# Nanobody mutations against a Lactobacillaceae NUDIX hydrolase

The target is a NUDIX hydrolase from Lactobacillaceae: MKKNLKVSRLNIAYEDVLKRTELSSSTVIMVHHHSILLGWNTWRKQWELPSGHIEDGELPNQTAIREVDEEVHYVLEEIKYIDSFSVKSSAENSAHIRVIFYTNITEVQQDEFNYDPNMDENDKLVWLSVEDISKSDKIDYADSLILKSLKNWFS

The starting nanobody, numbered sequentially rather than by an antibody scheme: QVQLVESGGGLVQAGGSLRLSCAASGFTFSRNVMAWYRQAPGKQRELVAAISLSGNTRYADFVKGRFTISRGNAKNTVYLQMNSLSVEDTAVYYCATGDLLVVTDGPRYWGQGTQVTVSS

In silico complex, binder last:
């Protein structure tokens, strides 16, 4: 089942990925010290990076800001574009493009990253090191591959 | 084109209050994070407060508790209520927004600023 998903790094500039028609989602790698923020998905029973589908009329960076606002209740101040990944399951005719952003959080304020019981998809948040992520079998498969591909970017 | 116009600055006694406003146009206001920055003479521009699409807020450590950022999406306006002002708050205050992508330092769009001067 996990091996039916093909995840490929595109090595593509942001202005070029914006021209693609298969854009599907934005994902944000939020880093604090040496740890990455993940949210628990109770329906899929796995840890996931903050992400969401790109809505009509929305640019990928706007999606990233909105999804972190909705899921993490955190005000992003700045983000960096890293790269994009093509993701295709064997059940699909075409790949979907996931646009990957990064932000480094130098200071955590009181009440930030507090769990919100009204969030249906993410019951809890956790900070995990890249090493702990690589050892876990509870991470979303595509997210785990993306993080592995990008580990030199945030070490 | 994107325009951000600040108002509400002026001279105020220490311990006093001011309310800054920023009228925005030329972009989809409700889809953008709005922020206030300030710059005192000889200092770097620094974040004061930011507010998200849904109203989540973030404050610099030095202003939390004294200032309140808010937004009126129907009026395309962001506000900064400033209470318990001290002489250290004297600065030009800027409204800012943008796509938050770090291609340059900080937000892409800035207003012209409004001067806040706190006298002892």
């Amino acid at each position: 089942m996990k091996k039916n998903l093909k995840v490929s790094r595109l090595n593509i500039a942001y202005e070029d990925v914006l021209k693609r028609t298969e854009l599907s989602s934005s994902t944000v790698i939020m880093v604090h010290h040496h740890s990455i923020l993940l949210g628990w998905n109770t329906w899929r029973k796995q840890w996931e990076l903050p992400s969401g589908h790109i809505e009509d009329g929305e640019l990928p960076n706007q999606t990233a800001i909105r999804e972190v606002d909705e899921e993490v209740h955190y005000v992003l101040e700045e983000i960096k574009y890293i790269d994009s990944f093509s993701v295709k399951s064997s059940a699909e005719n075409s790949a979907h493009i996931r646009v990957i952003f990064y932000t480094n959080i130098t200071e955590v304020q009181q009440d930030e990253f507090n769990y919100d019981p009204n969030m249906d998809e993410n019951d809890k948040l956790v900070w995990l090191s890249v090493e702990d992520i690589s050892k876990s079998d509870k991470i979303d498969y595509a997210d785990s591959l993306i993080l592995k591909s990008l580990k030199n970017w945030f070490s | 084109q994107v325009q951000l116009v600040e108002s509400g600055g002026g001279l105020v006694q220490a311990g006093g209050s001011l309310r800054l406003s920023c009228a925005a146009s030329g972009f989809t206001f409700s889809r953008n994070v709005m922020a206030w920055y300030r710059q005192a003479p000889g200092k770097q521009r620094e974040l004061v407060a930011a507010i998200s699409l849904s109203g989540n807020t973030r404050y610099a450590d030095f202003v939390k508790g004294r200032f309140t950022i808010s937004r009126g999406n129907a009026k395309n306006t962001v506000y900064l209520q400033m209470n318990s002002l001290s002489v250290e708050d004297t600065a030009v205050y800027y409204c800012a927004t943008g796509d938050l992508l770090v291609v340059t330092d900080g937000p892409r769009y800035w207003g012209q600023g409004t001067q806040v001067t706190v006298s002892s």

All structures and binding effects here are computed rather than measured.

## CDR3 and CDR2 contacts

The first candidate carries Leu100Tyr in CDR3. The leucine lies against target Ile65, Leu76, Glu77 and Glu78, and its backbone hydrogen-bonds to that of target Ile79. The prediction comes out about level, so the starting design remains the template for further mutations. Tyrosine keeps only the Ile65 and Glu77 contacts, while binder Leu101 loses target Phe101 and binder Val102 loses its backbone bond to Ile79. The ring seems tolerated without adding anything.

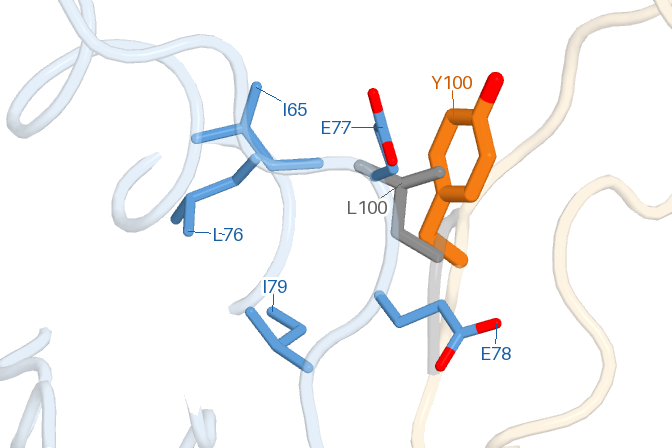
Leu100Tyr, with the old side chain gray, the new one orange, and target Ile65 and Leu76 through Ile79 blue. These views use one predicted model apiece and draw its polar contacts as dashes; some don't hold up in repeat predictions, and the text doesn't count them.

Next come Ser52Ile, Asp99Ser and Leu101Ile together. Ser52 hydrogen-bonds to target Asp69 and touches Val75, the Asp99 backbone bonds to target Asn61, and Leu101 nestles among target Tyr14, Asn61, Ile79 and Phe101. This candidate comes out far behind in the prediction, with no reliable placement on the target. Losing the Ser52 hydroxyl or reshaping Leu101 could be responsible, but the effects cannot be separated.

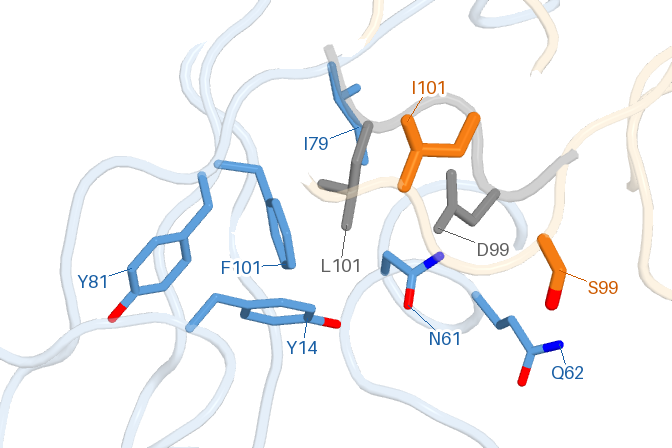
Leu101Ile and Asp99Ser laid onto the template's pose, near target Tyr14, Asn61, Ile79 and Phe101.

Another candidate combines Ala50Phe, Leu53Val and Leu100Gln. Ala50 grazes target Val75, Leu53 rests on target Arg66, and Leu100 covers the target patch around Ile65 and Leu76. The prediction puts it far behind and gives no trustworthy pose. Crowding by phenylalanine and a polar amide on a partly hydrophobic patch are both plausible causes.

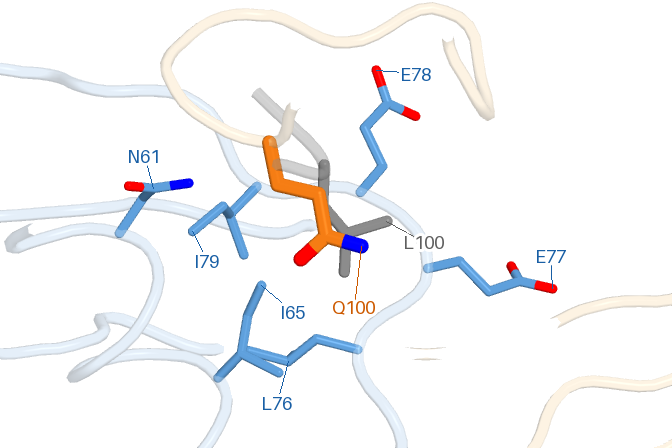
Leu100Gln beside target Asn61, Ile65 and Leu76 through Ile79.

Arg58Lys alters a well-connected CDR2 residue. The arginine forms salt bridges with target Glu77 and Glu112, bonds to the target's Glu107 backbone, and lies along its Tyr74, Val75 and Gln109. Lysine comes out behind in the prediction. It retains the Glu77 bridge and Val75 contact and hydrogen-bonds to Tyr74, but loses Glu107, Gln109 and Glu112. Charge alone is apparently insufficient, probably because arginine's broad guanidinium reaches more partners at once.

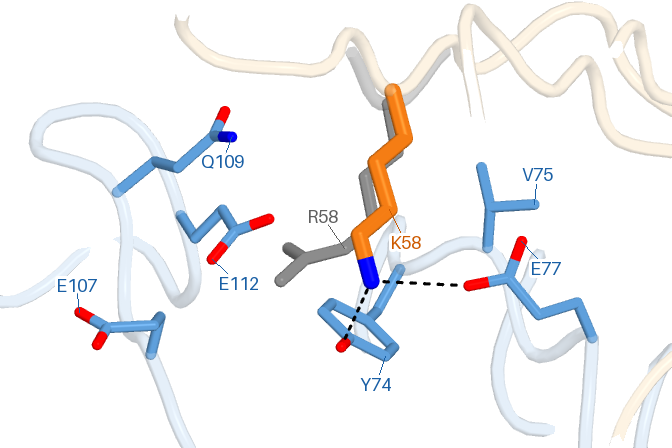
Arg58Lys among target Tyr74, Val75, Glu77, Glu107, Gln109 and Glu112.

Ser52Leu, Leu53Tyr and Leu101Pro replace the residues facing target Asp69, Arg66 and the Tyr14/Phe101 patch, respectively. Together they fall far behind in the prediction, and the pose is too uncertain to read. Leucine cannot replace serine's side-chain hydrogen bond and proline may distort CDR3, though no single mutation can be blamed.

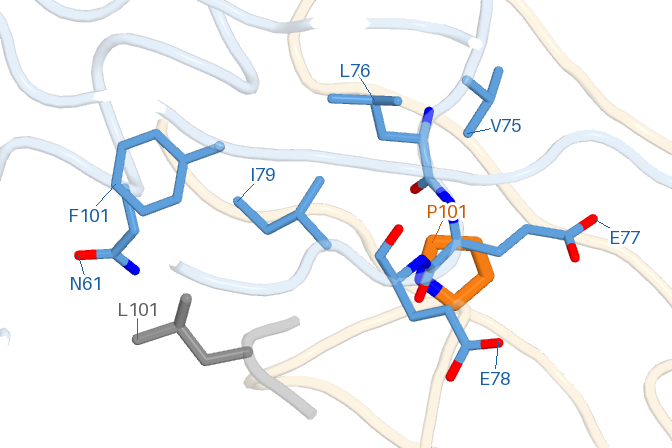
Leu101Pro laid onto the template's pose, near target Asn61, Val75 through Ile79, and Phe101.

## CDR3 beyond the contact surface

Asp105Gly changes a CDR3 residue that has no consistent contact with the target. It comes out ahead in the prediction and becomes the template. Glycine makes no lasting contact either, so direct interactions do not explain the gain. Removing a negative charge may suit this acidic target surface, or glycine may let the loop bend more easily.

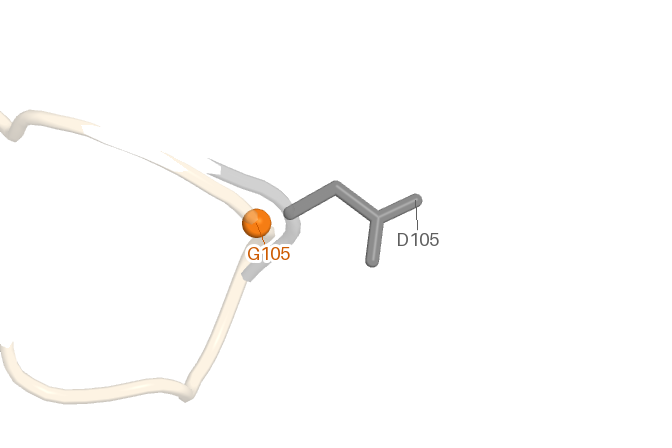
Asp105Gly, with no target residue close enough to be drawn.

## Around target Asp69 and Asn61

Ser54Tyr replaces a CDR2 serine that hydrogen-bonds to target Asp69 through both backbone and side chain. The candidate lands far behind the new template in the prediction. No dependable pose emerges, but a bulky ring probably cannot put its hydroxyl where serine meets the carboxylate.

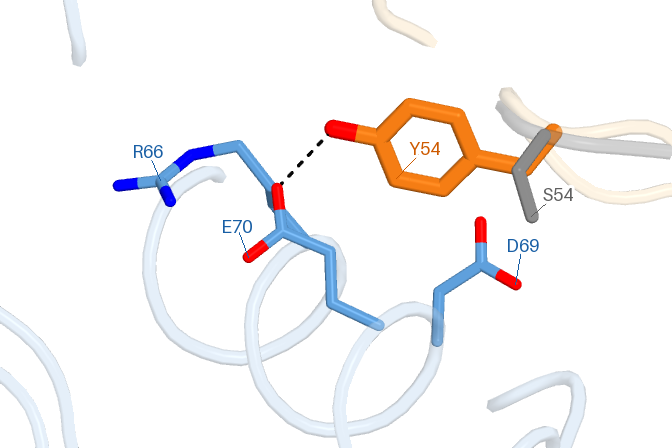
Ser54Tyr beside target Arg66, Asp69 and Glu70.

Asp99Glu lengthens the CDR3 residue whose backbone bonds to target Asn61. In the prediction it comes out behind. Glutamate only brushes Asn61, and binder Leu100 loses its contact with target Leu76 and its backbone bond to target Ile79. Since the charge is unchanged, aspartate's shorter shape may help position the loop.

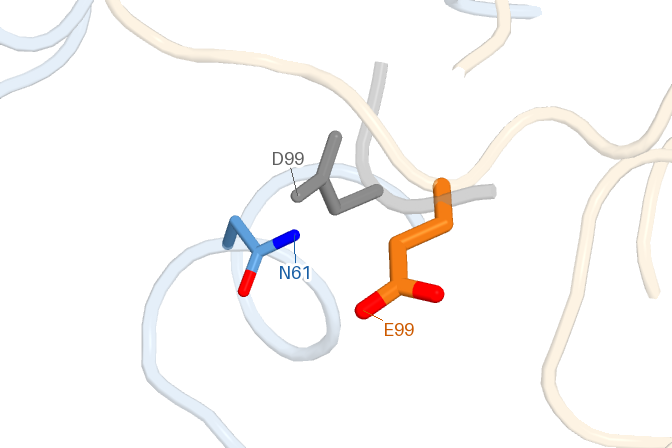
Asp99Glu next to target Asn61.

Asn56Arg changes a CDR2 asparagine that bonds to both the backbone and side chain of target Asp69 and leans on target His73. The prediction places it far behind. Arginine forms a salt bridge with Asp69 and touches target His73 and Val75, but the pose shifts, and binder Ser52, Arg58 and Leu100 each lose some packing. The salt bridge seems a poor trade for the short amide's closely fitted hydrogen bonds.

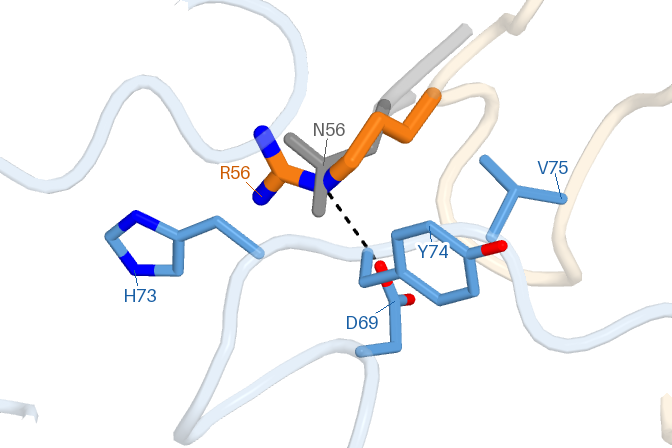
Asn56Arg with target Asp69, His73, Tyr74 and Val75.

With Leu53Pro, the leucine resting on target Arg66 becomes a rigid ring. This candidate trails the template in the prediction. Proline contacts target Ile65 instead, and binder Val102 loses its backbone bond to target Ile79. Leucine's reach toward Arg66 may matter, or proline may strain the CDR2 turn.

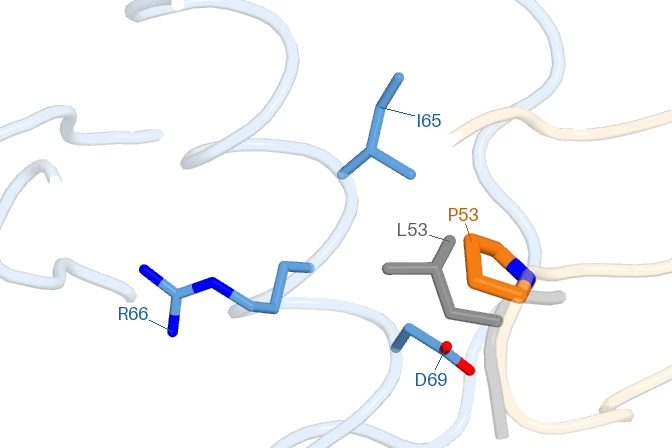
Leu53Pro near target Ile65, Arg66 and Asp69.

Asn56Arg now appears with Val103Thr and Gly106Ser. Asn56 holds target Asp69, whereas neither CDR3 residue has a stable partner. The combination comes out far behind in the prediction. Arg56 again pairs with Asp69, Thr103 and Ser106 graze target Lys80 and Glu78, respectively, and binder Tyr37 gains a hydrogen bond to Glu78. The packing losses seen with Asn56Arg alone recur, making it the likely cause.

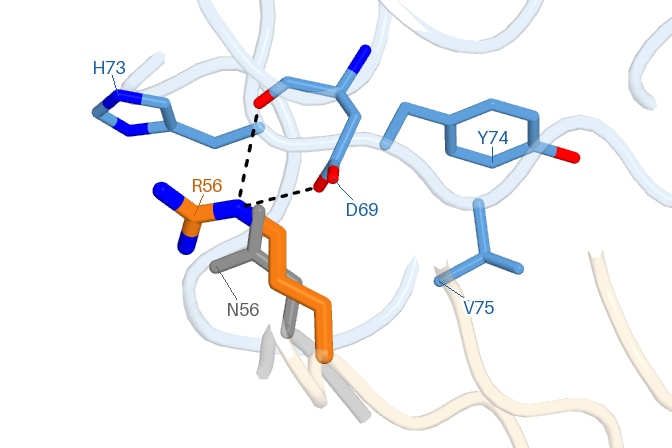
Asn56Arg facing target Asp69 and His73 through Val75.

Asp99Gly removes the side chain from the residue whose backbone meets target Asn61. It ends up far behind in the prediction. Glycine has no persistent contact, binder Leu100 loses its backbone bond to target Ile79, and target Tyr14 touches binder Val102 in place of Leu101. Both Asp99 substitutions break that Leu100 bond, suggesting that aspartate organizes the following stretch of CDR3.

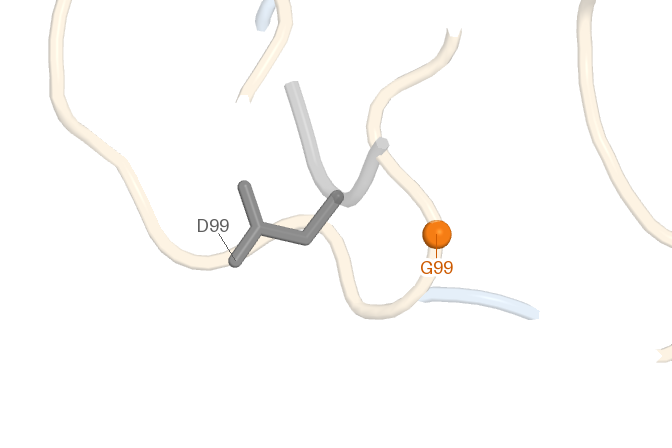
Asp99Gly, with the old binder laid onto the new pose and no target residue close enough to draw.

Asn56Arg, Thr104Ser and Arg108Asp change a partner of target Asp69 along with two CDR3 residues that make no regular contact. The prediction leaves this candidate far behind. Arg56 bridges to Asp69 and touches target His73, while Ser104 and Asp108 stay unengaged. Asn56Arg could account for the result, though added negative charge may contribute.

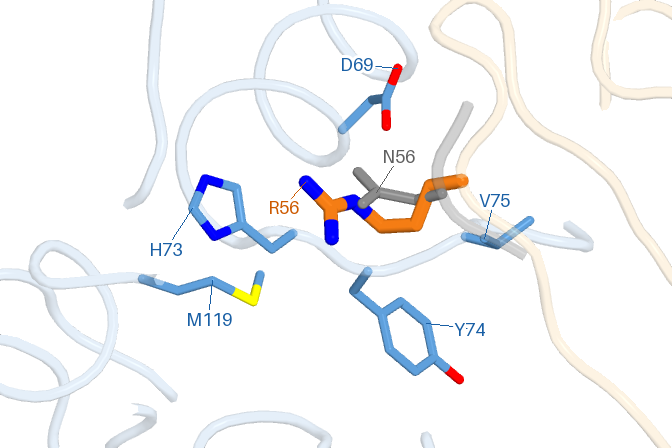
Asn56Arg amid target Asp69, His73, Tyr74, Val75 and Met119.

## CDR1 and its neighboring loops

Arg31Asn, Leu53Ile and Asn56Arg span CDR1 and CDR2. Arg31 hydrogen-bonds to the backbone of target Gly57, Leu53 meets target Arg66, and Asn56 bonds to target Asp69. This set comes out far behind in the prediction, without a credible binding geometry. Asn56Arg is again suspect, and the share of the other two is unknown.

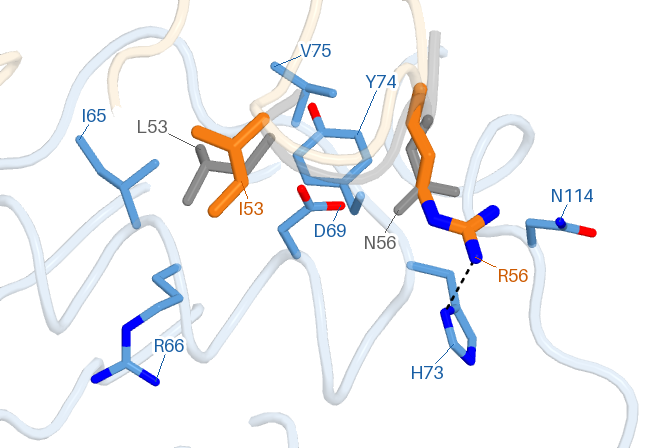
Asn56Arg and Leu53Ile near target Ile65, Arg66, Asp69 and His73.

Ser52Thr, Ser54Arg and Asn56Gln replace the whole cluster that hydrogen-bonds to target Asp69. In the prediction, the candidate sits far behind and cannot be placed reliably. All the new side chains can donate hydrogen bonds, so size and geometry probably matter here beyond polarity alone.

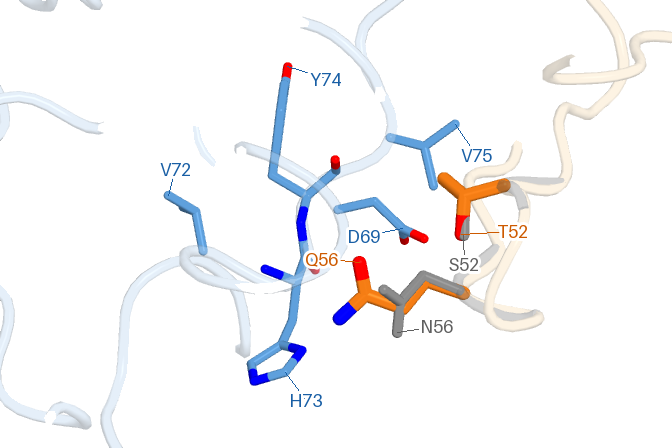
Asn56Gln and Ser52Thr laid onto the template's pose, beside target Asp69 and Val72 through Val75.

Asn32Tyr in CDR1 joins Thr104Ser and Gly106Ser in CDR3, all at positions without a settled target contact. The candidate comes out ahead in the prediction and becomes the template. Tyr32 just reaches target Gln62, and the serines find no steady partner. Binder Leu47 and Arg58 lose packing against target Glu77, though the salt bridge persists. These contacts hardly explain the gain, which may reflect loop conformation and cannot be credited to one mutation.

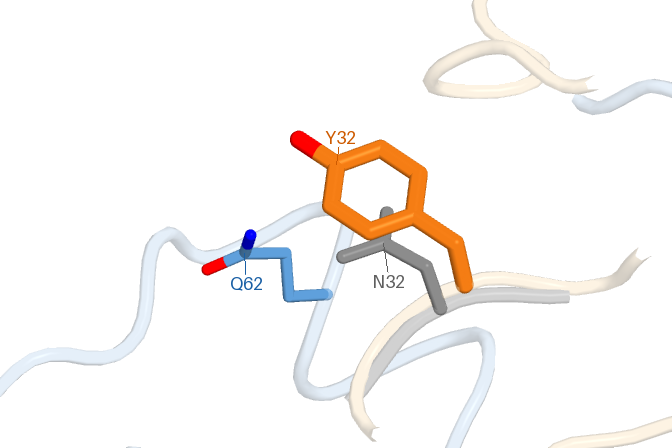
Asn32Tyr beside target Gln62.

## The interface as a whole

The best design carries Asn32Tyr, Thr104Ser, Asp105Gly and Gly106Ser. It comes out ahead of the start in the prediction, and its interface is modelled with moderate confidence.

Its sequence is: QVQLVESGGGLVQAGGSLRLSCAASGFTFSRYVMAWYRQAPGKQRELVAAISLSGNTRYADFVKGRFTISRGNAKNTVYLQMNSLSVEDTAVYYCATGDLLVVSGSPRYWGQGTQVTVSS

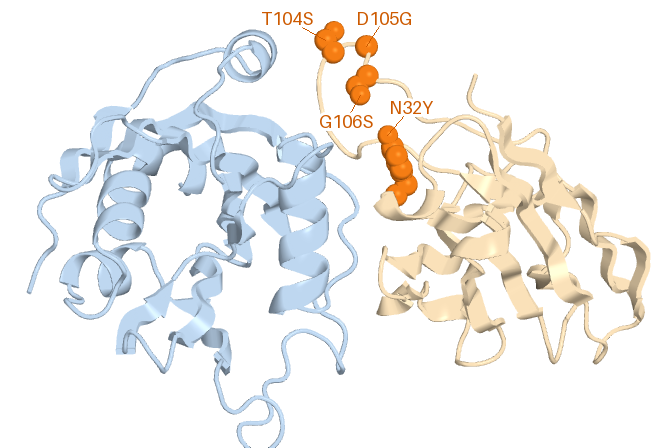
The final complex, with the target pale blue, the binder pale orange and the mutated side chains as orange spheres.

Against this target, the predictions favor small polar side chains at binder Ser52, Ser54 and Asn56 around target Asp69, with Leu53 on target Arg66. They prefer arginine to lysine at binder position 58, where it spans target Glu77 and Glu112. In CDR3 they favor Asp99 followed by hydrophobic Leu100, Leu101 and Val102, a stretch that pairs its backbone with target Ile79, although tyrosine is tolerated at 100. They disfavor bulky residues around target Asp69, even positively charged ones, as well as proline at binder position 53 and glutamate or glycine at 99. The predicted gains come from keeping this core and changing the periphery, most clearly by replacing binder Asp105 with glycine.